Q: The target is a DUF309 domain-containing protein from Bdellovibrionota.

Target sequence: MDNAKHRAYDVPMINRYTTKELPLYAHIPGETPHPKKSGGHSEGVPDPVTQEINDSNWQTHEDYLYGVDLFNLKFYWESHVWWEAVWKACPKGPERDFIQGLIKVSAAALKSRMNEADIAKDHALRAHELMAAKFVSQQSAFGVSSHWWNTIKTTHDEPLELSFE

Starting minibinder sequence: QIKFKKLDKNAKLDYDGNFELADEVYDLNQALKKAISSGDNKEAIKISKYIIEILEILVKNHPKNEIYQEKLKKFRKILKKQLSQ

Here is the predicted structure of the unmutated complex.
Amino acid sequence: MDNAKHRAYDVPMINRYTTKELPLYAHIPGETPHPKKSGGHSEGVPDPVTQEINDSNWQTHEDYLYGVDLFNLKFYWESHVWWEAVWKACPKGPERDFIQGLIKVSAAALKSRMNEADIAKDHALRAHELMAAKFVSQQSAFGVSSHWWNTIKTTHDEPLELSFE
Amino acid sequence: QIKFKKLDKNAKLDYDGNFELADEVYDLNQALKKAISSGDNKEAIKISKYIIEILEILVKNHPKNEIYQEKLKKFRKILKKQLSQ
């Protein structure tokens, strides 16, 4: 409604890892139509179902990478949905916990957009804990650097973009 | 058809609970605008009261969130005008 500025065609240029179309807007609860309800950008679209992520497939895991594109474009509610599908497909273990951490970072960023940055901080700290197992002996996991991982402890507003360089 | 659920004014929201209530306020405001534009003052008053109940829960759980405070002030003003008609 009054938040037309947050429509997909107004989003800043960033590098993308997929070619999938962006939703018409980034959902902010209380400010935009709920995506799954009448008039929402995903009305009548089933929740995604996908495959697990692991060290051997992450570079070609399109649904994981679409979650990354959404996150970097500040579509935090939508990245939460796509990463949740990945999380549901994962067996219990450090890979599942890592995705859960990303989901919590996305949820924390959404809270910041709802003017709740103080509350978002605790959620981001929990996300940092969840992701830790993948960084015990590695400098990156699923393309995410240990440097980026450490920035989520100190970010007050929105997280830094995920860059796979 | 809007369903007005009984709300617990002392509810403690988990981390995700404010997302759901914020979405409901948005939907109710669309319904409120429709009721006002059609001249259905009785329905508009009912919707306004319910929005205020939800916002009171949001403010209580998120007292530093100025967006919820601003919305609560706005809808209280709208209700006051409706009741004076």

A: All structures and effects on binding here come from computed models of the complex, not from measurements.

Q: What happens with binder substitutions F19W, Y26L and N65K?

A: They are predicted to be highly damaging. Originally, F19 packs against target P29, L110, K111 and M114, Y26 covers target G30 through P33, and N65 hydrogen-bonds to target M114 and E116. The variant cannot be placed reliably, so its contacts are unknown.

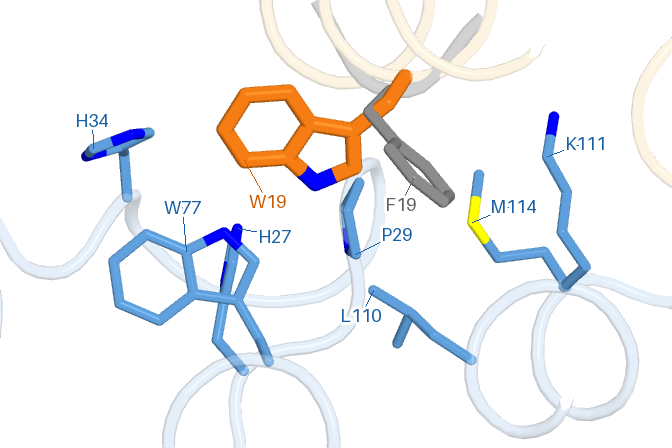
F19W overlaid on the earlier pose near target P29 and M114, with the old side chain gray, the new orange and target residues blue. Throughout, dashed lines are the polar contacts of just the one model drawn; the discussion ignores those that don't recur across predictions.

Q: What about N18M, H62F and K71R?

A: Affinity is expected to fall. N18 and H62 both hydrogen-bond to target E116, which their nonpolar replacements cannot do, perhaps leaving that carboxylate short of partners. R71 keeps the salt bridge to target E31 but loses the hydrogen bond to the target's G30 backbone.

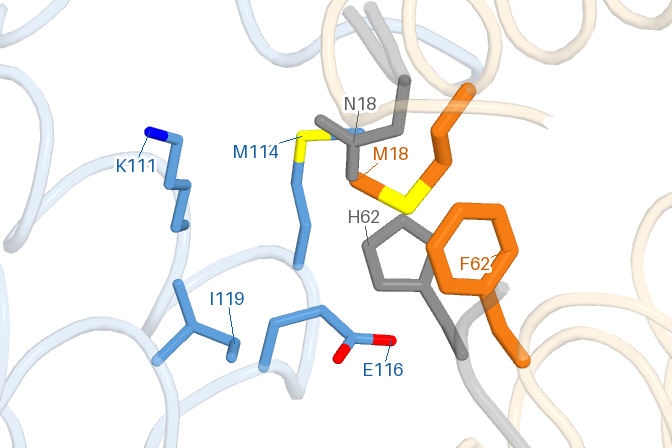
N18M and H62F near target M114, E116 and I119.

Q: And F19S, K64D and K71L?

A: These are expected to reduce affinity sharply, and no dependable pose emerges. Serine is too small to reproduce F19's packing, leucine cannot form K71's salt bridge to target E31, and D64 might repel target D118.

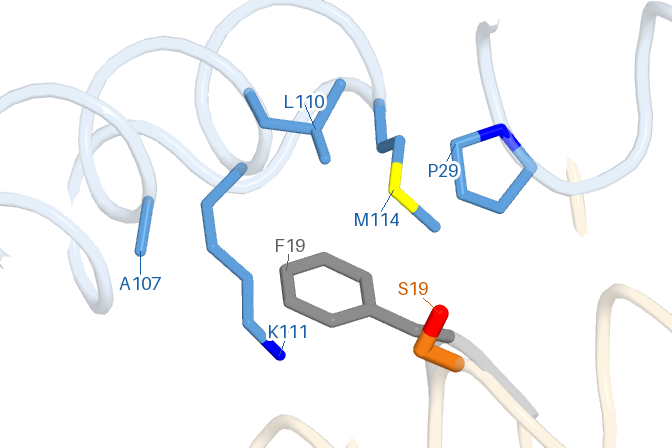
F19S overlaid on the earlier pose near target P29, L110 and M114.

Q: How do Y15P, K33R and E66T fare?

A: The set is predicted to be damaging. P15 retains a backbone hydrogen bond to target K111 but loses tyrosine's packing against target K111, I119 and H123. That loss may matter most, since the other two positions make little or no contact.

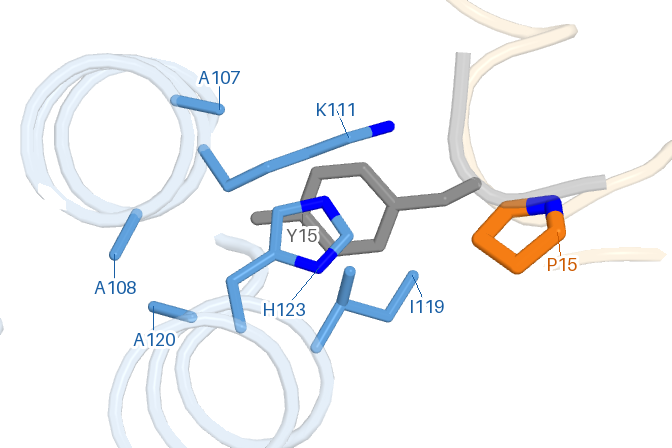
Y15P near target K111, I119 and H123.

Q: What of D27F, N65S and Y68M?

A: A large drop in affinity is expected, with the binder's placement uncertain. The substitutions replace D27, which pairs with target K37, and two hydrogen-bond partners of target E116, so lost polar contacts are a plausible cause.

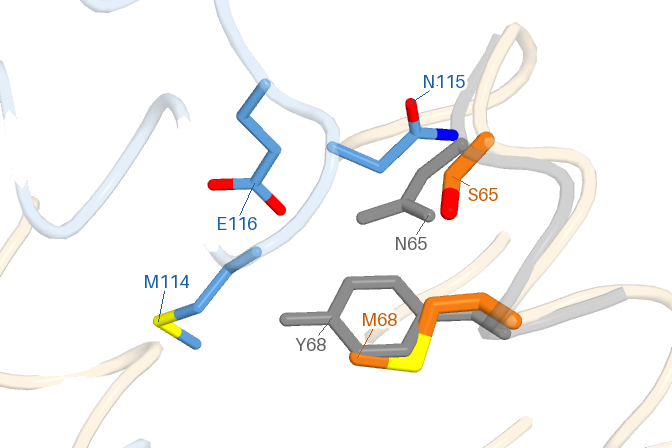
N65S and Y68M overlaid on the earlier pose near target N115 and E116.

Q: What do D16E, F19D and H62S do?

A: They are expected to enhance affinity, making this the best design so far. D19 gives up some of phenylalanine's hydrophobic packing but still touches target P29 and forms a salt bridge with target K111. S62 preserves the hydrogen bond to target E116, while binder E16 has no stable contact. The new charge pair may outweigh the loss of binder N18's hydrogen bonds, though no substitution is isolated.

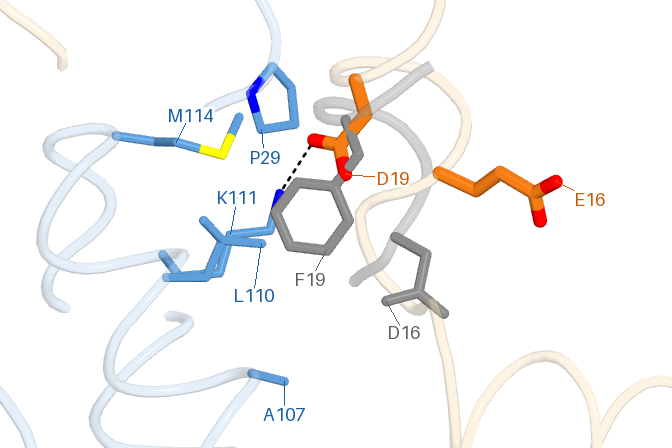
F19D and D16E near target P29, K111 and M114.

Q: Building on that, what about K12Q, K64Y and K71M?

A: This variant is predicted to be severely damaging and has no trustworthy pose. K12 makes no lasting contact, but K64 and K71 pair with target D118 and E31, respectively. Neutral replacements cannot keep those salt bridges.

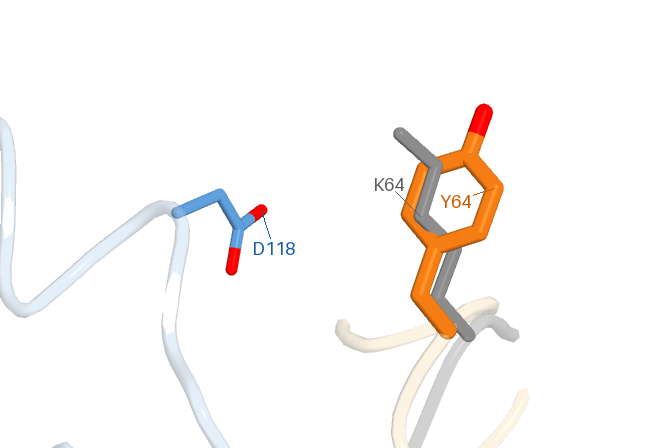
K64Y near target D118.

Q: And A11S, Y15F and N65L?

A: Reduced affinity is expected. L65 still rests against target N115 and E116 but loses asparagine's hydrogen bonds to both and to the target's M114 backbone. Binder S62 also loses its bond to target E116. F15 adds packing against target I119 and H123, apparently without compensating, and S11 makes no steady contact.

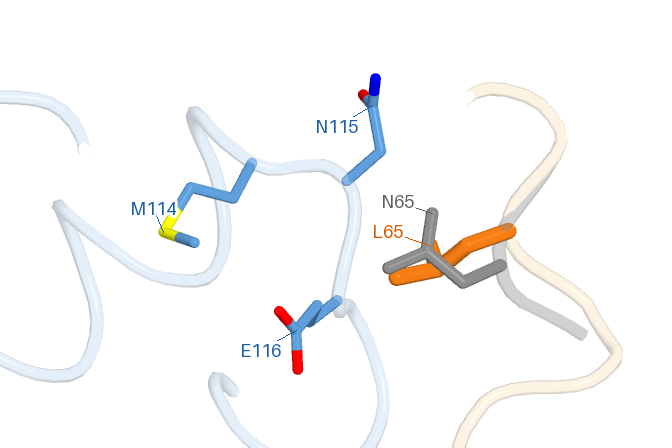
N65L near target M114, N115 and E116.

Q: How about I67L, Y68A and K71F in the third helix?

A: They are expected to reduce affinity greatly, leaving the pose unresolved. Beforehand, I67 lies against target N115 and Y68 grazes target M114 and E116. Phenylalanine cannot replace K71's polar bonds to target G30 and E31, which may contribute.

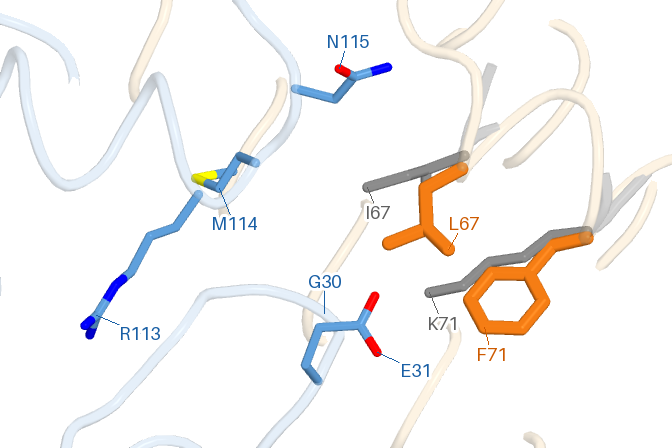
I67L and K71F overlaid on the earlier pose near target E31 and N115.

Q: What comes of D19R, D27E and K64F?

A: The combination is predicted to be very damaging, and the binder docks differently. Salt bridges from these positions to target K111, K37 and D118 disappear, and R19 instead pairs with target D97, close to the like-charged target R126. Repulsion between R19 and target K111 may disfavor the original arrangement.

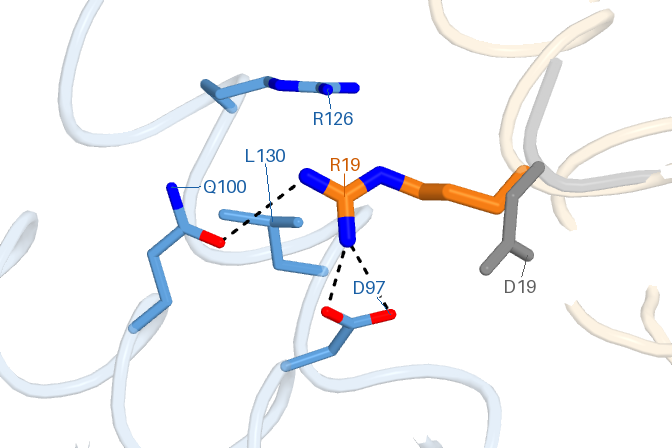
D19R near target D97, Q100 and R126, with the old binder overlaid on the new pose.

Q: And Y15I, A22G and D23A?

A: Affinity is expected to fall steeply, with no reliable placement. In the best design so far, Y15 touches target K111, while D23 lies against target P29 and hydrogen-bonds to the target's G30 backbone. Alanine lacks that polar group, and glycine may loosen the binder's first helix.

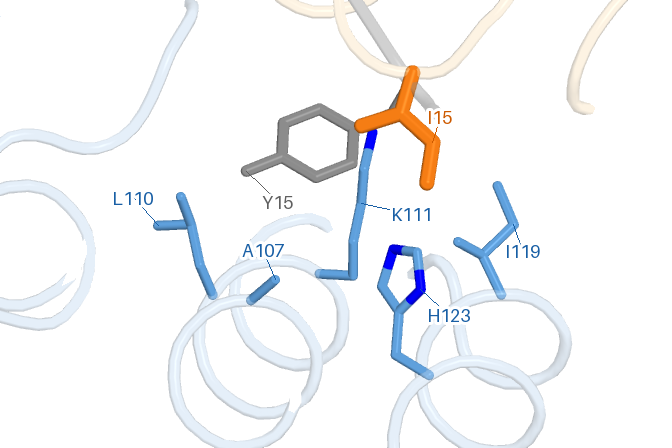
Y15I overlaid on the earlier pose near target K111, I119 and H123.

Q: What about N10Y, N18R and A22K?

A: These are predicted to be strongly damaging. The contacts explain little, since the new pose is uncertain, neither asparagine has a stable partner and A22 only brushes target P29 and G30. Lysine might crowd that loop.

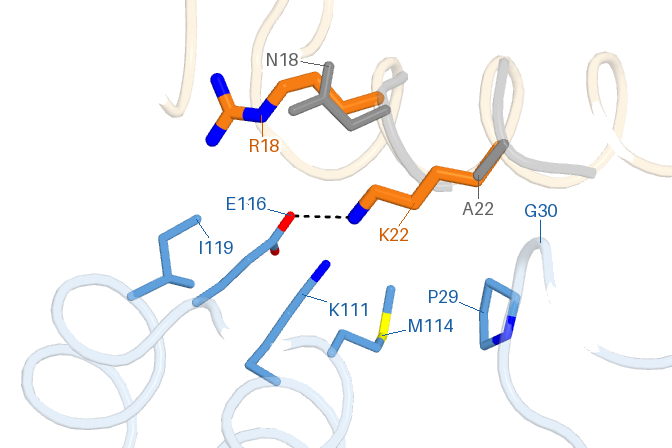
A22K and N18R near target P29, G30 and K111.

Q: How do N18S, K46R and I67T fare?

A: They are predicted to be advantageous, and all three are carried forward. T67 replaces isoleucine's packing against target N115 with a hydrogen bond, while binder N65 loses its own bond to that residue. Positions 18 and 46 have no steady contact before or after, so the gain has no clear explanation.

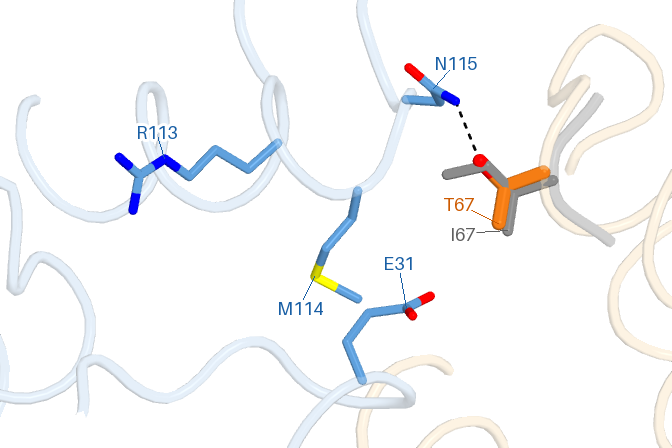
I67T near target M114 and N115.

Q: What happens with Y15D, D19Q and T67V?

A: This variant is expected to enhance affinity and becomes the best design so far. The salt bridge to target K111 moves from binder position 19 to D15, which also hydrogen-bonds to target H123. Q19 keeps the packing against target P29 and M114, and binder S18 gains a hydrogen bond to target K111. V67 trades threonine's bond to target N115 for packing. The richer polar network around the target lysine may explain the gain.

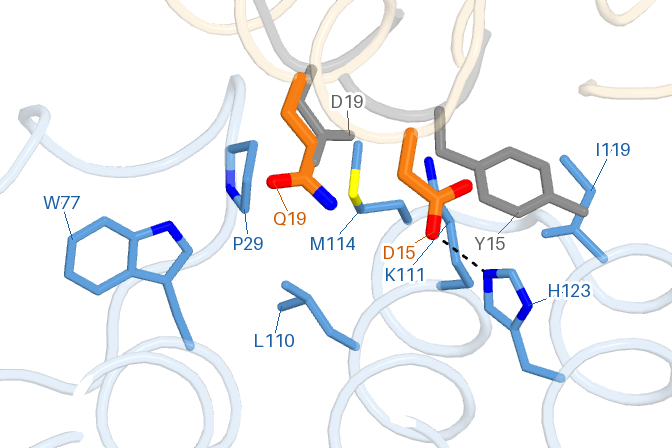
Y15D and D19Q near target P29, K111 and H123.

Q: From there, what about A22L, D23Y and Y26L?

A: A major loss of affinity is expected, and the model finds no convincing pose. All three original residues meet the target loop spanning H27 to H34, where D23 hydrogen-bonds to target H27 and G30. Added bulk at 22 and 23, plus removal of the ring at 26, probably spoils that fit.

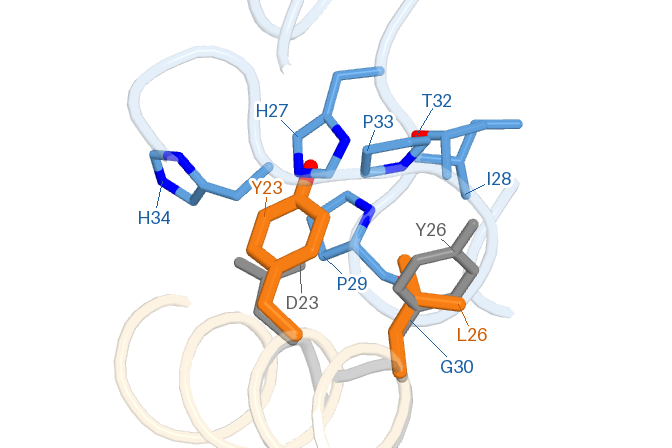
D23Y and Y26L overlaid on the earlier pose near target H27, P29 and P33.

Q: And A22V, D23N and E66H?

A: These too are predicted to be highly damaging, with placement in doubt. E66 has no lasting contact, which points toward the other two. Valine may crowd target P29, and asparagine changes the charge and hydrogen-bonding pattern that D23 presents to the loop.

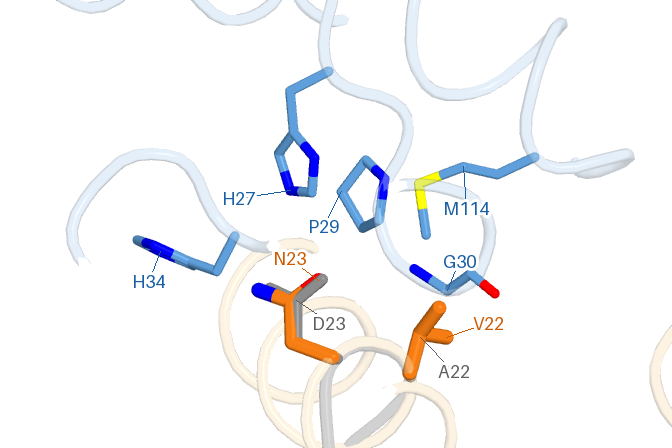
D23N and A22V overlaid on the earlier pose near target H27, P29 and G30.

Q: What do S18H, K64R and K71R do?

A: They are predicted to be tolerated, leaving affinity about the same, and are not carried forward. H18 keeps the hydrogen bond to target K111 and adds packing against target M114 and E116. The arginines preserve the salt bridges to target D118 and E31, but binder positions 23 and 71 lose their bonds to target G30, possibly offsetting the added packing.

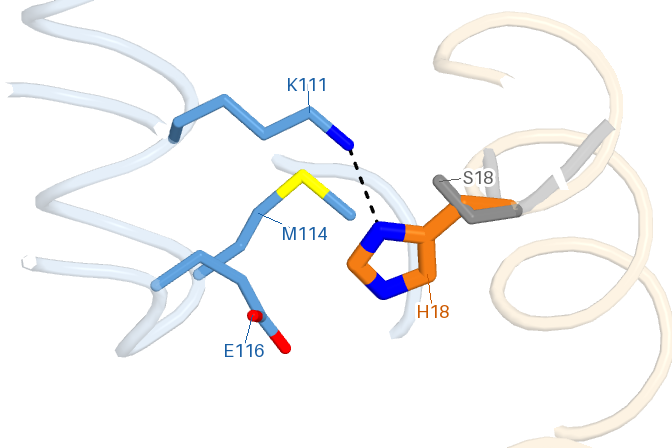
S18H near target K111, M114 and E116.

Q: How about S18E, A22L and K64E?

A: They are expected to reduce affinity substantially. E18 forms a salt bridge with target K111 but sits near the acidic target E116, while E64 turns an attraction to target D118 into a likely repulsion. L22 touches target P29 and G30 as binder D23 loses contact with both, suggesting that leucine displaces its neighbor.

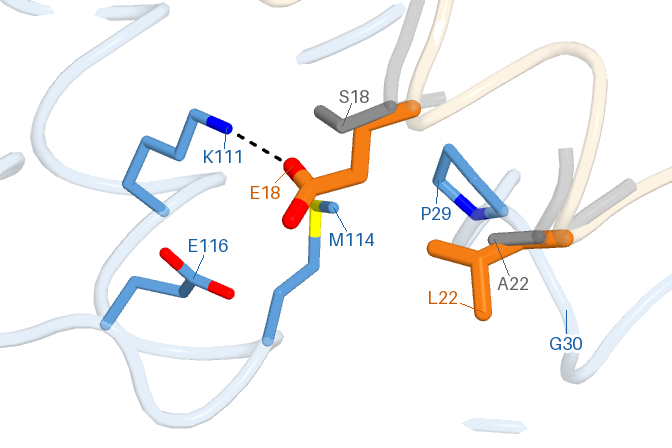
A22L and S18E near target P29, G30, K111 and E116.

Q: Which design is best overall?

A: It is the one carrying Y15D, D16E, N18S, F19Q, K46R, H62S and I67V. Its interface is confidently modelled, and its predicted affinity is far better than the starting design's.

Final sequence: QIKFKKLDKNAKLDDEGSQELADEVYDLNQALKKAISSGDNKEAIRISKYIIEILEILVKNSPKNEVYQEKLKKFRKILKKQLSQ

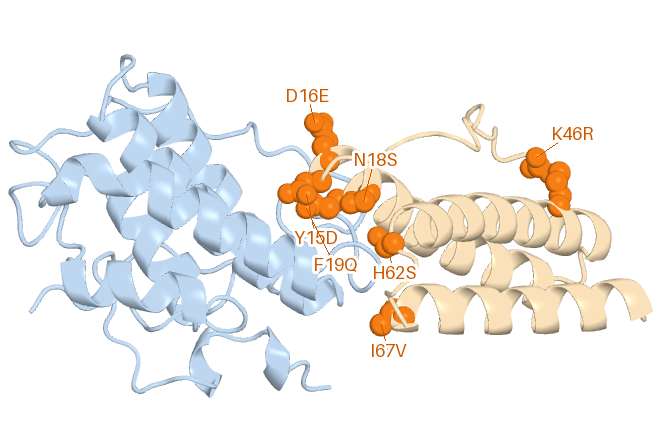
The final complex, with the target pale blue, the binder pale orange and side chains that differ from the start as orange spheres.

Q: What does this target want from a binder?

A: The predictions favor a close fit to the target's H27 to H34 loop, using a small A22, an acidic D23 and an aromatic Y26. They also favor complementary charges, with binder D15 and D27 facing target K111 and K37, and basic residues at binder 64 and 71 facing target D118 and E31. Binder S18 hydrogen-bonds to target K111, and S62 and N65 to target E116. Binder Q19 supplies packing against target P29 and M114, and V67 against target N115.

The models disfavor bulk at binder position 22, proline at 15, arginine at 19, replacing D23 or N65, and removing the positive charge at 64 or 71. Because the substitutions come in groups, each single-position preference remains an inference.